Engineer: The surface this nanobody covers is a mostly helical patch on a family 2 glycosyltransferase from Bacillota.

The target sequence is: MIDISIIVPIYNLENKLSKCIESLLSQTFKNIEIILVNDGSKDNSLKICRYYQNIDKRIIVIDISNSGVEKARLKGLEKSCGEYVMYVDGDDWLSNSACELLYNNLKETNADIVIGNYSRVIGKKGLIKKIIEKLPIVL

The starting nanobody is: QVQLQESGGGLVQPGGSLRLSCAASGTISSDLPMGWYRQAPGKERELVASIFSGDDTFYAESVEGRFTISRDNVKNTLYLQMNSLKPEDTAMYYCRDGETQSWGQGTQVTVSS

Backbone model:
Amino acid sequence: MIDISIIVPIYNLENKLSKCIESLLSQTFKNIEIILVNDGSKDNSLKICRYYQNIDKRIIVIDISNSGVEKARLKGLEKSCGEYVMYVDGDDWLSNSACELLYNNLKETNADIVIGNYSRVIGKKGLIKKIIEKLPIVL
Amino acid sequence: QVQLQESGGGLVQPGGSLRLSCAASGTISSDLPMGWYRQAPGKERELVASIFSGDDTFYAESVEGRFTISRDNVKNTLYLQMNSLKPEDTAMYYCRDGETQSWGQGTQVTVSS
């Protein structure tokens, strides 16, 4: 069973995406799935997604026509199978222990949602869906 | 399809240095990531270092400050300079580029007193 689904919306991020993905692959917390949602990019973003998919089986690539970041996040959420869900923008990156710290906080506080540095939000799938639908710019 | 050949491994004492090479059989794309991975006995293959377009780099926390990735686009070769080697760096090392879809045979690095 997957503990964390990480959803990464992507549009024209060829110069930043690799660092984002590699920070996720290098997490100390291993029981993750990484859902890369290519939102109709015109640059090398999709090729970069496919490169990492070929390397690490935890990566899932969803390729859609450009529909905007909110819809890209929802497409990733629909695919997710993790107990908890978090979003990471494709032009950002996580510290090596970020997933472990957020997950431990969830378990230690018995919380359904945690908000970390830089408005990082991790939580149960149903709560995360409500946040996206009500706050189209935050995540 | 481009094939990659790793070389430069060997036996070295703790604190020593090695330079790994990854020679490509054809032209390598500078538009896609290239990287070094390693696999120790009984462990999963893990990312060590990557180089991206524009010479931006990424290093695993365990090697940052000790290892340096670089490439020579004229020779179609990717390098990993490994300094201050530790027993924990003992592994089979593999390279990848954006055009390669399979792993090569790798090059063994053994750090032992």

Analyst: Every structure and binding change here is a computational prediction, not an observation. Numbering runs sequentially along each chain, without an antibody scheme. All three CDR loops make contact, and the binder's framework joins in: Tyr37 and Trp103 lie against target Ile55, Leu47 meets target Glu22, and Glu61 hydrogen-bonds to target Asn96.

Engineer: In CDR1, Pro33 rests against target Tyr51 and Tyr52. What consequence does P33V have for binding?

Analyst: Predicted binding becomes much weaker, and the candidate has no reliable placement on the target. Proline's ring probably both fits the tyrosines and restrains the loop in a way valine cannot.

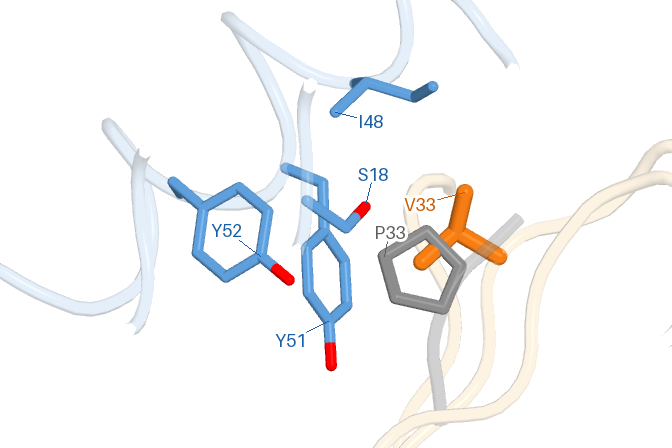
P33V, with the old side chain gray, the new one orange, and target residues, including Tyr51 and Tyr52, blue. The close-ups each come from a single predicted structure, whose polar contacts are dashed; the discussion ignores those that don't recur across predictions.

Engineer: Arg96 in CDR3 hydrogen-bonds to target Asn54 and leans on Ile55. Tell me plainly whether R96W helps or harms.

Analyst: It harms predicted binding severely, leaving no convincing complex. Rigid, bulky tryptophan presumably cannot copy arginine's flexible stem and polar tip.

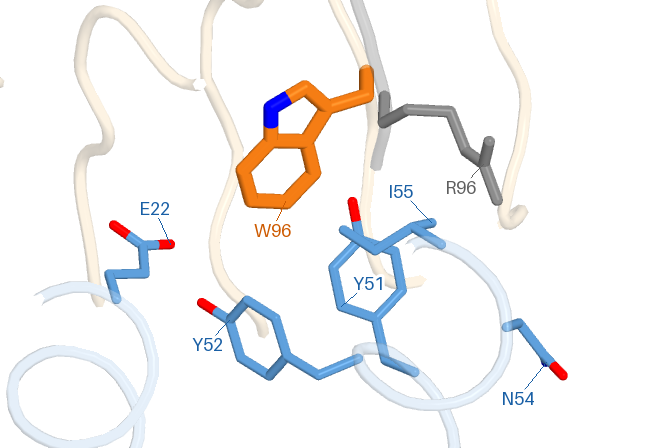
R96W beside target Tyr51, Tyr52, Asn54 and Ile55.

Engineer: Ser53 in CDR2 only grazes target Asn15. Could you check whether S53P gives the target a stronger partner?

Analyst: Yes, a stronger one is predicted, and it becomes the best design so far. Pro53 makes no lasting contact itself, but binder Asp31 now reaches target Asn44, and binder Phe58 reaches target Lys19. Proline may act indirectly, by settling the loop's shape.

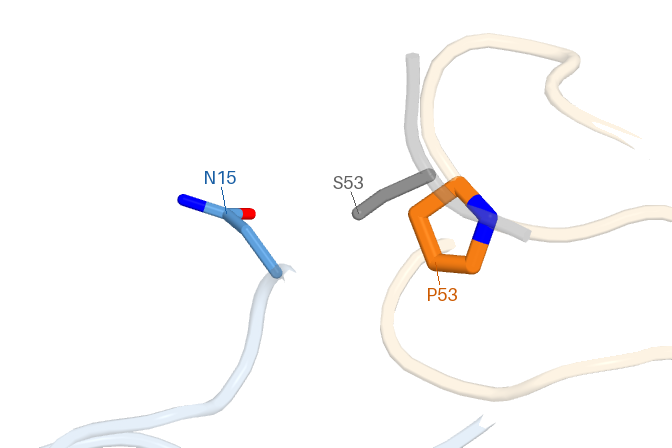
S53P near target Asn15.

Engineer: With S53P carried forward, how does Q101Y look? Gln101, in CDR3, just brushes target Asn54.

Analyst: Unremarkable, with computed binding about unchanged, so it is not kept. Tyr101 forms a backbone hydrogen bond with target Asn54, but the contacts gained with S53P disappear. The gain and losses may cancel.

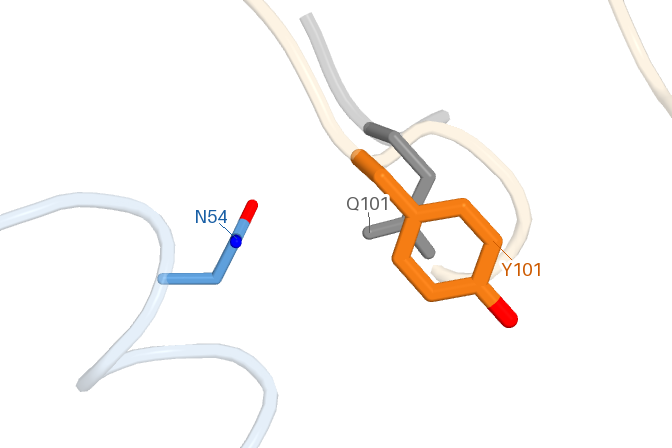
Q101Y near target Asn54.

Engineer: Leu32 in CDR1 sits against target Lys47 and Ile48. What does L32H do to binding?

Analyst: Binding is expected to become far weaker, and no dependable arrangement emerges. Isoleucine and the carbon stem of lysine offer a greasy surface that likely suits leucine better than a polar ring.

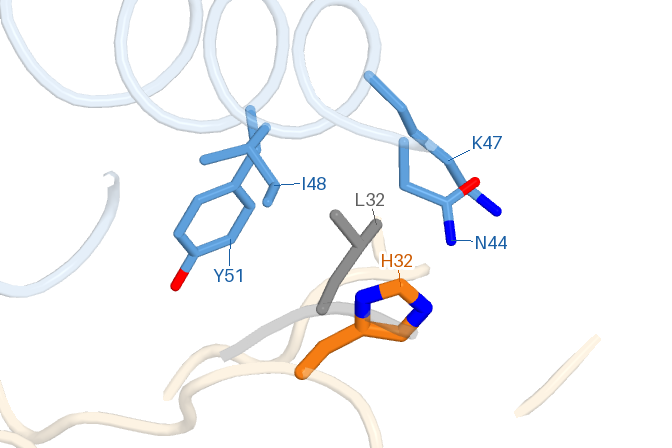
L32H among target Asn44, Lys47, Ile48 and Tyr51.

Engineer: Does L32D, replacing that same leucine beside target Lys47 and Ile48, help or harm?

Analyst: It harms greatly in the prediction, again with no trustworthy placement. Aspartate might seem a match for lysine's charge, but both substitutions suggest that nonpolar packing matters more here.

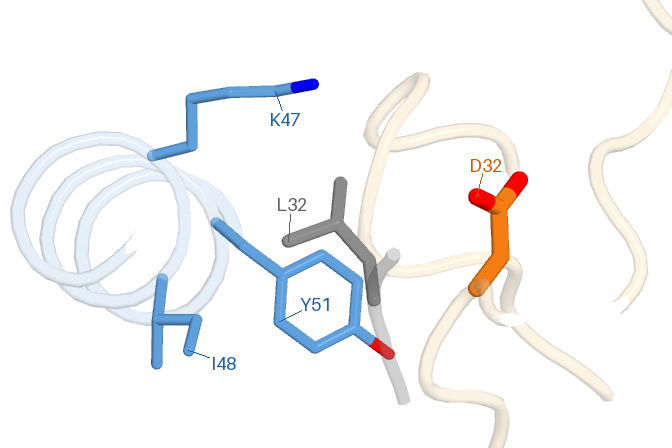
L32D laid onto the earlier design's pose, with target Lys47, Ile48 and Tyr51.

Engineer: Phe58 in CDR2 spans target Lys19, Glu22, Ser23 and Ser26. Does F58Y make a stronger partner than the best design so far?

Analyst: No, a weaker one, as modelled. Tyr58 loses target Ser26 while keeping the rest. Its added hydroxyl finds no hydrogen bond to the target and may displace the ring.

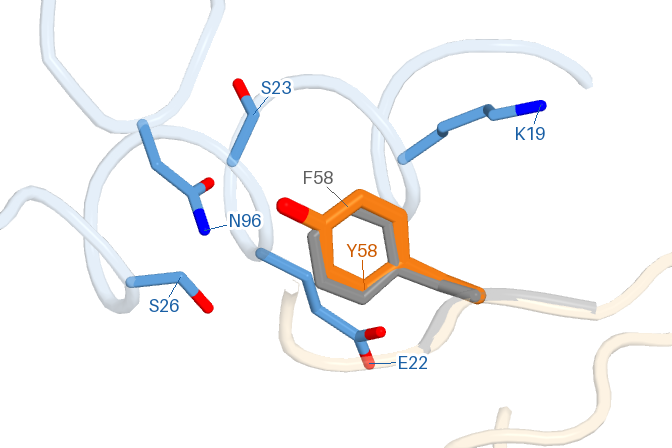
F58Y facing target Lys19, Glu22, Ser23 and Ser26.

Engineer: Gly98 in CDR3 has only glancing contact with target Tyr51. How does G98S look?

Analyst: Very poor; predicted binding deteriorates sharply. Serine still only skims that tyrosine. Binder Leu32 picks up target Asn44, but the contacts gained with S53P are lost. The loop may need a backbone shape that glycine adopts most easily.

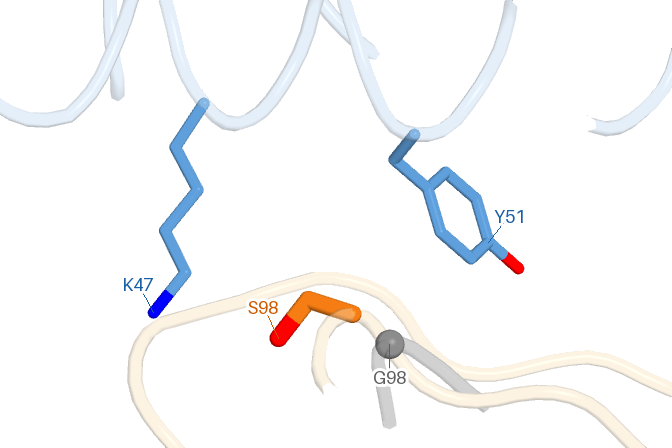
G98S near target Lys47 and Tyr51.

Engineer: Back at binder Phe58, lying across target Lys19, Glu22, Ser23 and Ser26, what follows from F58H?

Analyst: Modelled binding becomes stronger, making S53P+F58H the best design so far. His58 confines itself to target Glu22, touching it and hydrogen-bonding to it, while binder Glu61 loses its packing against target Asn96. A well-placed bond to the carboxylate, which neither phenylalanine nor tyrosine makes, plausibly outweighs broader contact.

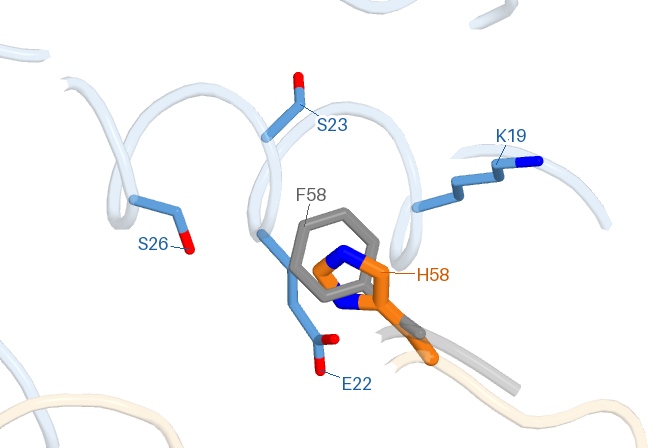
F58H facing target Lys19, Glu22, Ser23 and Ser26.

Engineer: Binder Gln101 still just brushes target Asn54. Plainly, does Q101K help or harm?

Analyst: It harms predicted binding badly, and the binder finds no assured position. Repulsion from nearby target Arg50 is possible, though glutamine's faint contact does not explain so large a loss.

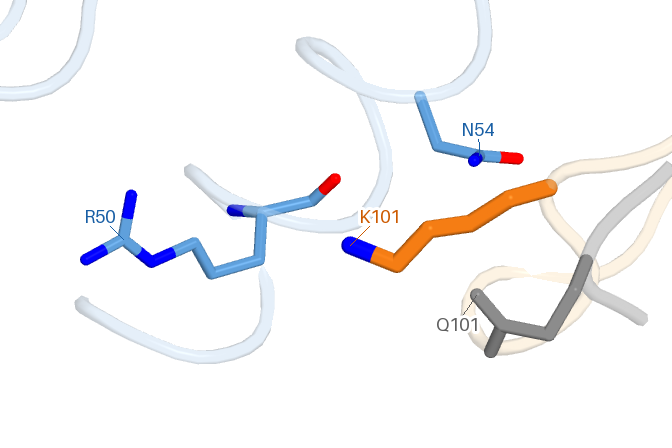
Q101K laid onto the earlier design's pose, with target Arg50 and Asn54.

Engineer: Its CDR3 neighbour Ser102 also scarcely reaches target Asn54. Does S102K give the target a stronger partner?

Analyst: No, a roughly equivalent one by prediction, so serine stays. Lys102 has no consistent contact with the target and probably points into solvent.

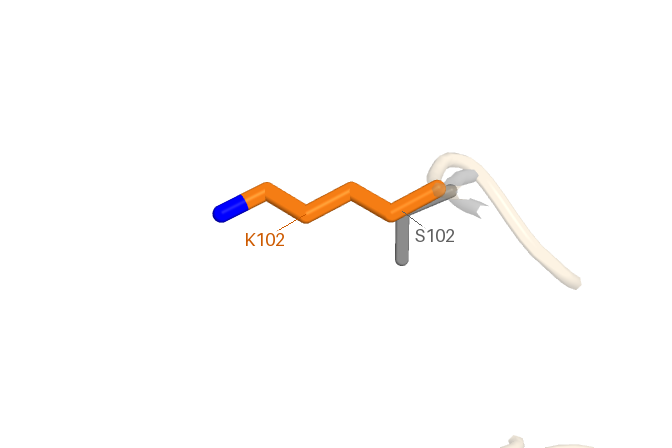
S102K, with no target residue close enough to be drawn.

Engineer: Asp31 in CDR1 rests on target Asn44. How does D31N look for binding?

Analyst: Poor, with a large computed decline. Asn31 hardly meets that residue, and a backbone hydrogen bond between binder Pro33 and target Tyr51, present in the best design so far, is lost. Since the side chains are similar in size, aspartate's charge may help position CDR1.

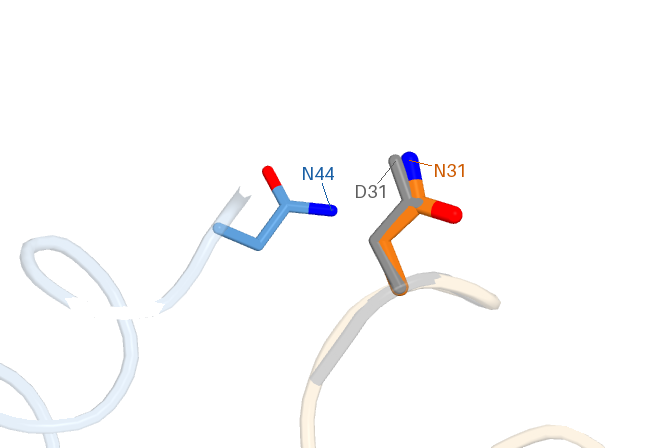
D31N beside target Asn44.

Engineer: Returning to binder Gly98, at the edge of target Tyr51, what consequence does G98P have?

Analyst: Predicted binding becomes much weaker. Pro98 does press against that tyrosine, and binder Glu99 gains a salt bridge to target Lys47, but binder Pro33 loses its backbone bond to target Tyr51. As with serine, replacing glycine seems to disturb the fit elsewhere, at a cost the new contacts do not repay.

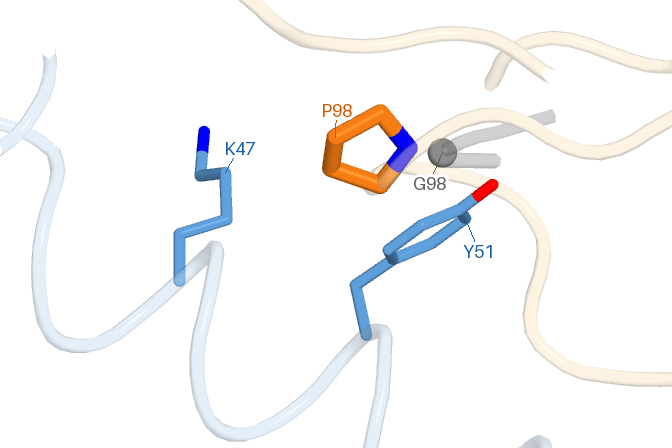
G98P near target Lys47 and Tyr51.

Engineer: Phe52 in CDR2 covers target Ser18 and Glu22. Tell me whether F52H helps or harms.

Analyst: Neither, really, in the prediction, so phenylalanine stays. His52 keeps those contacts, adds target Lys19 and hydrogen-bonds to target Glu22, while binder Arg96 gains contact with target Tyr51. However, binder His58 loses its bond to that glutamate, and binder Pro33 its backbone bond. The mutation appears to trade one set of interactions for another.

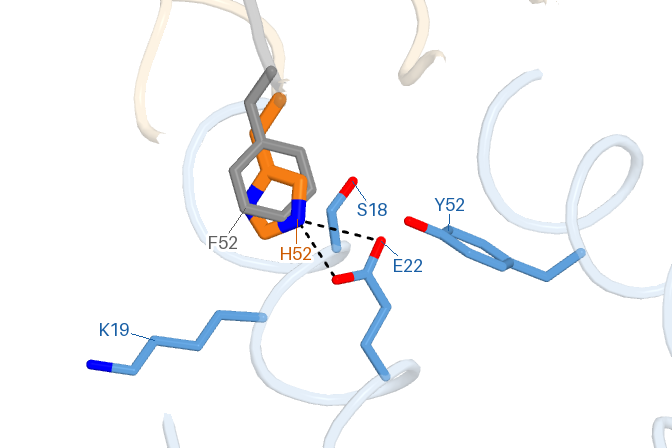
F52H among target Ser18, Lys19, Glu22 and Tyr52.

Engineer: Gly35 in CDR1 makes marginal contact with target Tyr51. Could you check whether G35F yields a stronger partner?

Analyst: No, a far weaker one is predicted, without a credible bound arrangement. There is probably no room for a phenyl ring between the binder's sheet and the target's helix.

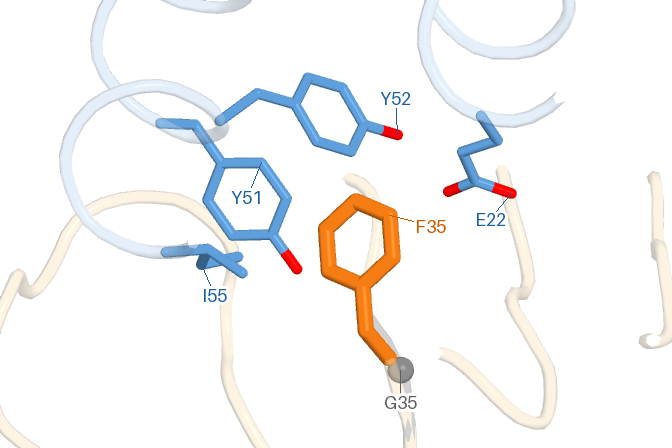
G35F laid onto the earlier design's pose, with target Glu22, Tyr51, Tyr52 and Ile55.

Engineer: Ser50 in CDR2 hydrogen-bonds to target Glu22. How does S50D look?

Analyst: Very poor; expected binding falls steeply, and the candidate's placement becomes uncertain. The likely cause is that a hydrogen-bond donor gives way to a negative charge beside a negative glutamate.

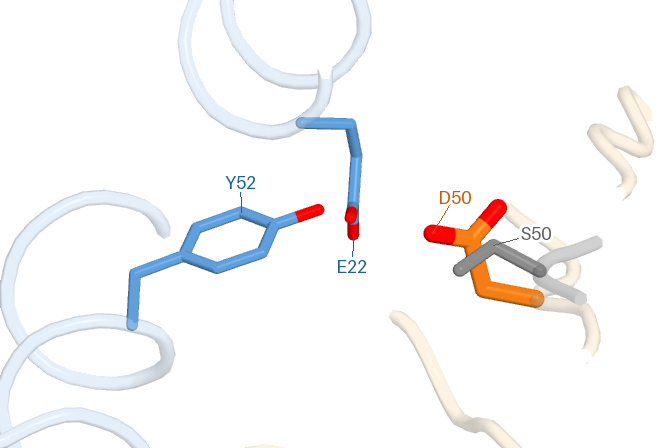
S50D beside target Glu22 and Tyr52.

Engineer: Which candidate is best overall?

Analyst: S53P+F58H, which is predicted to bind far better than the starting nanobody, with a confidently modelled interface.

Its sequence is: QVQLQESGGGLVQPGGSLRLSCAASGTISSDLPMGWYRQAPGKERELVASIFPGDDTHYAESVEGRFTISRDNVKNTLYLQMNSLKPEDTAMYYCRDGETQSWGQGTQVTVSS

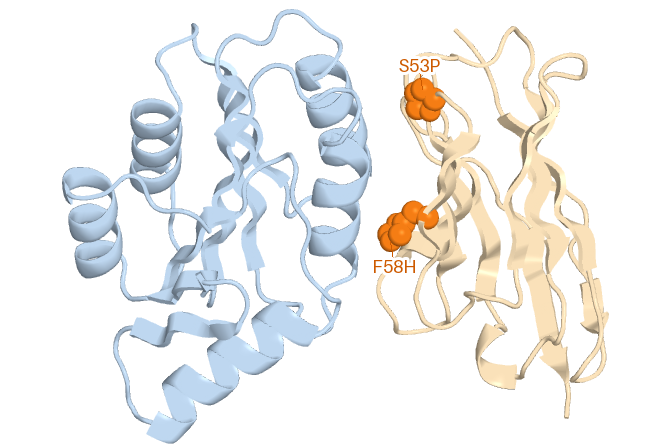
The whole final complex, with the target pale blue, the binder pale orange, and the S53P and F58H side chains as orange spheres.

Engineer: What does this target want from a binder?

Analyst: Around target Glu22, the predictions favor uncharged hydrogen-bond donors, binder Ser50 and His58, backed by packing from Leu47 and a ring at 52, where phenylalanine and histidine do about equally well. Proline at binder position 53 seems to help through loop shape.

Along the target helix from Lys47 to Ile55, they favor nonpolar contact: binder Leu32 against target Lys47 and Ile48, and binder Pro33 against target Tyr51 and Tyr52. Binder Arg96 adds a long side chain that bonds to target Asn54, and Asp31 is preferred to its amide in CDR1. The framework contacts with target Ile55 and Asn96 largely persist, though no mutation tests them.

In the binder, the predictions argue against an acid at 50, polar residues at 32, valine at 33, tryptophan at 96, tyrosine at 58 and lysine at 101. They also favor keeping Gly35 and Gly98: a residue that hardly meets the target can still matter to the fit, and extra contacts alone do not mean stronger predicted binding.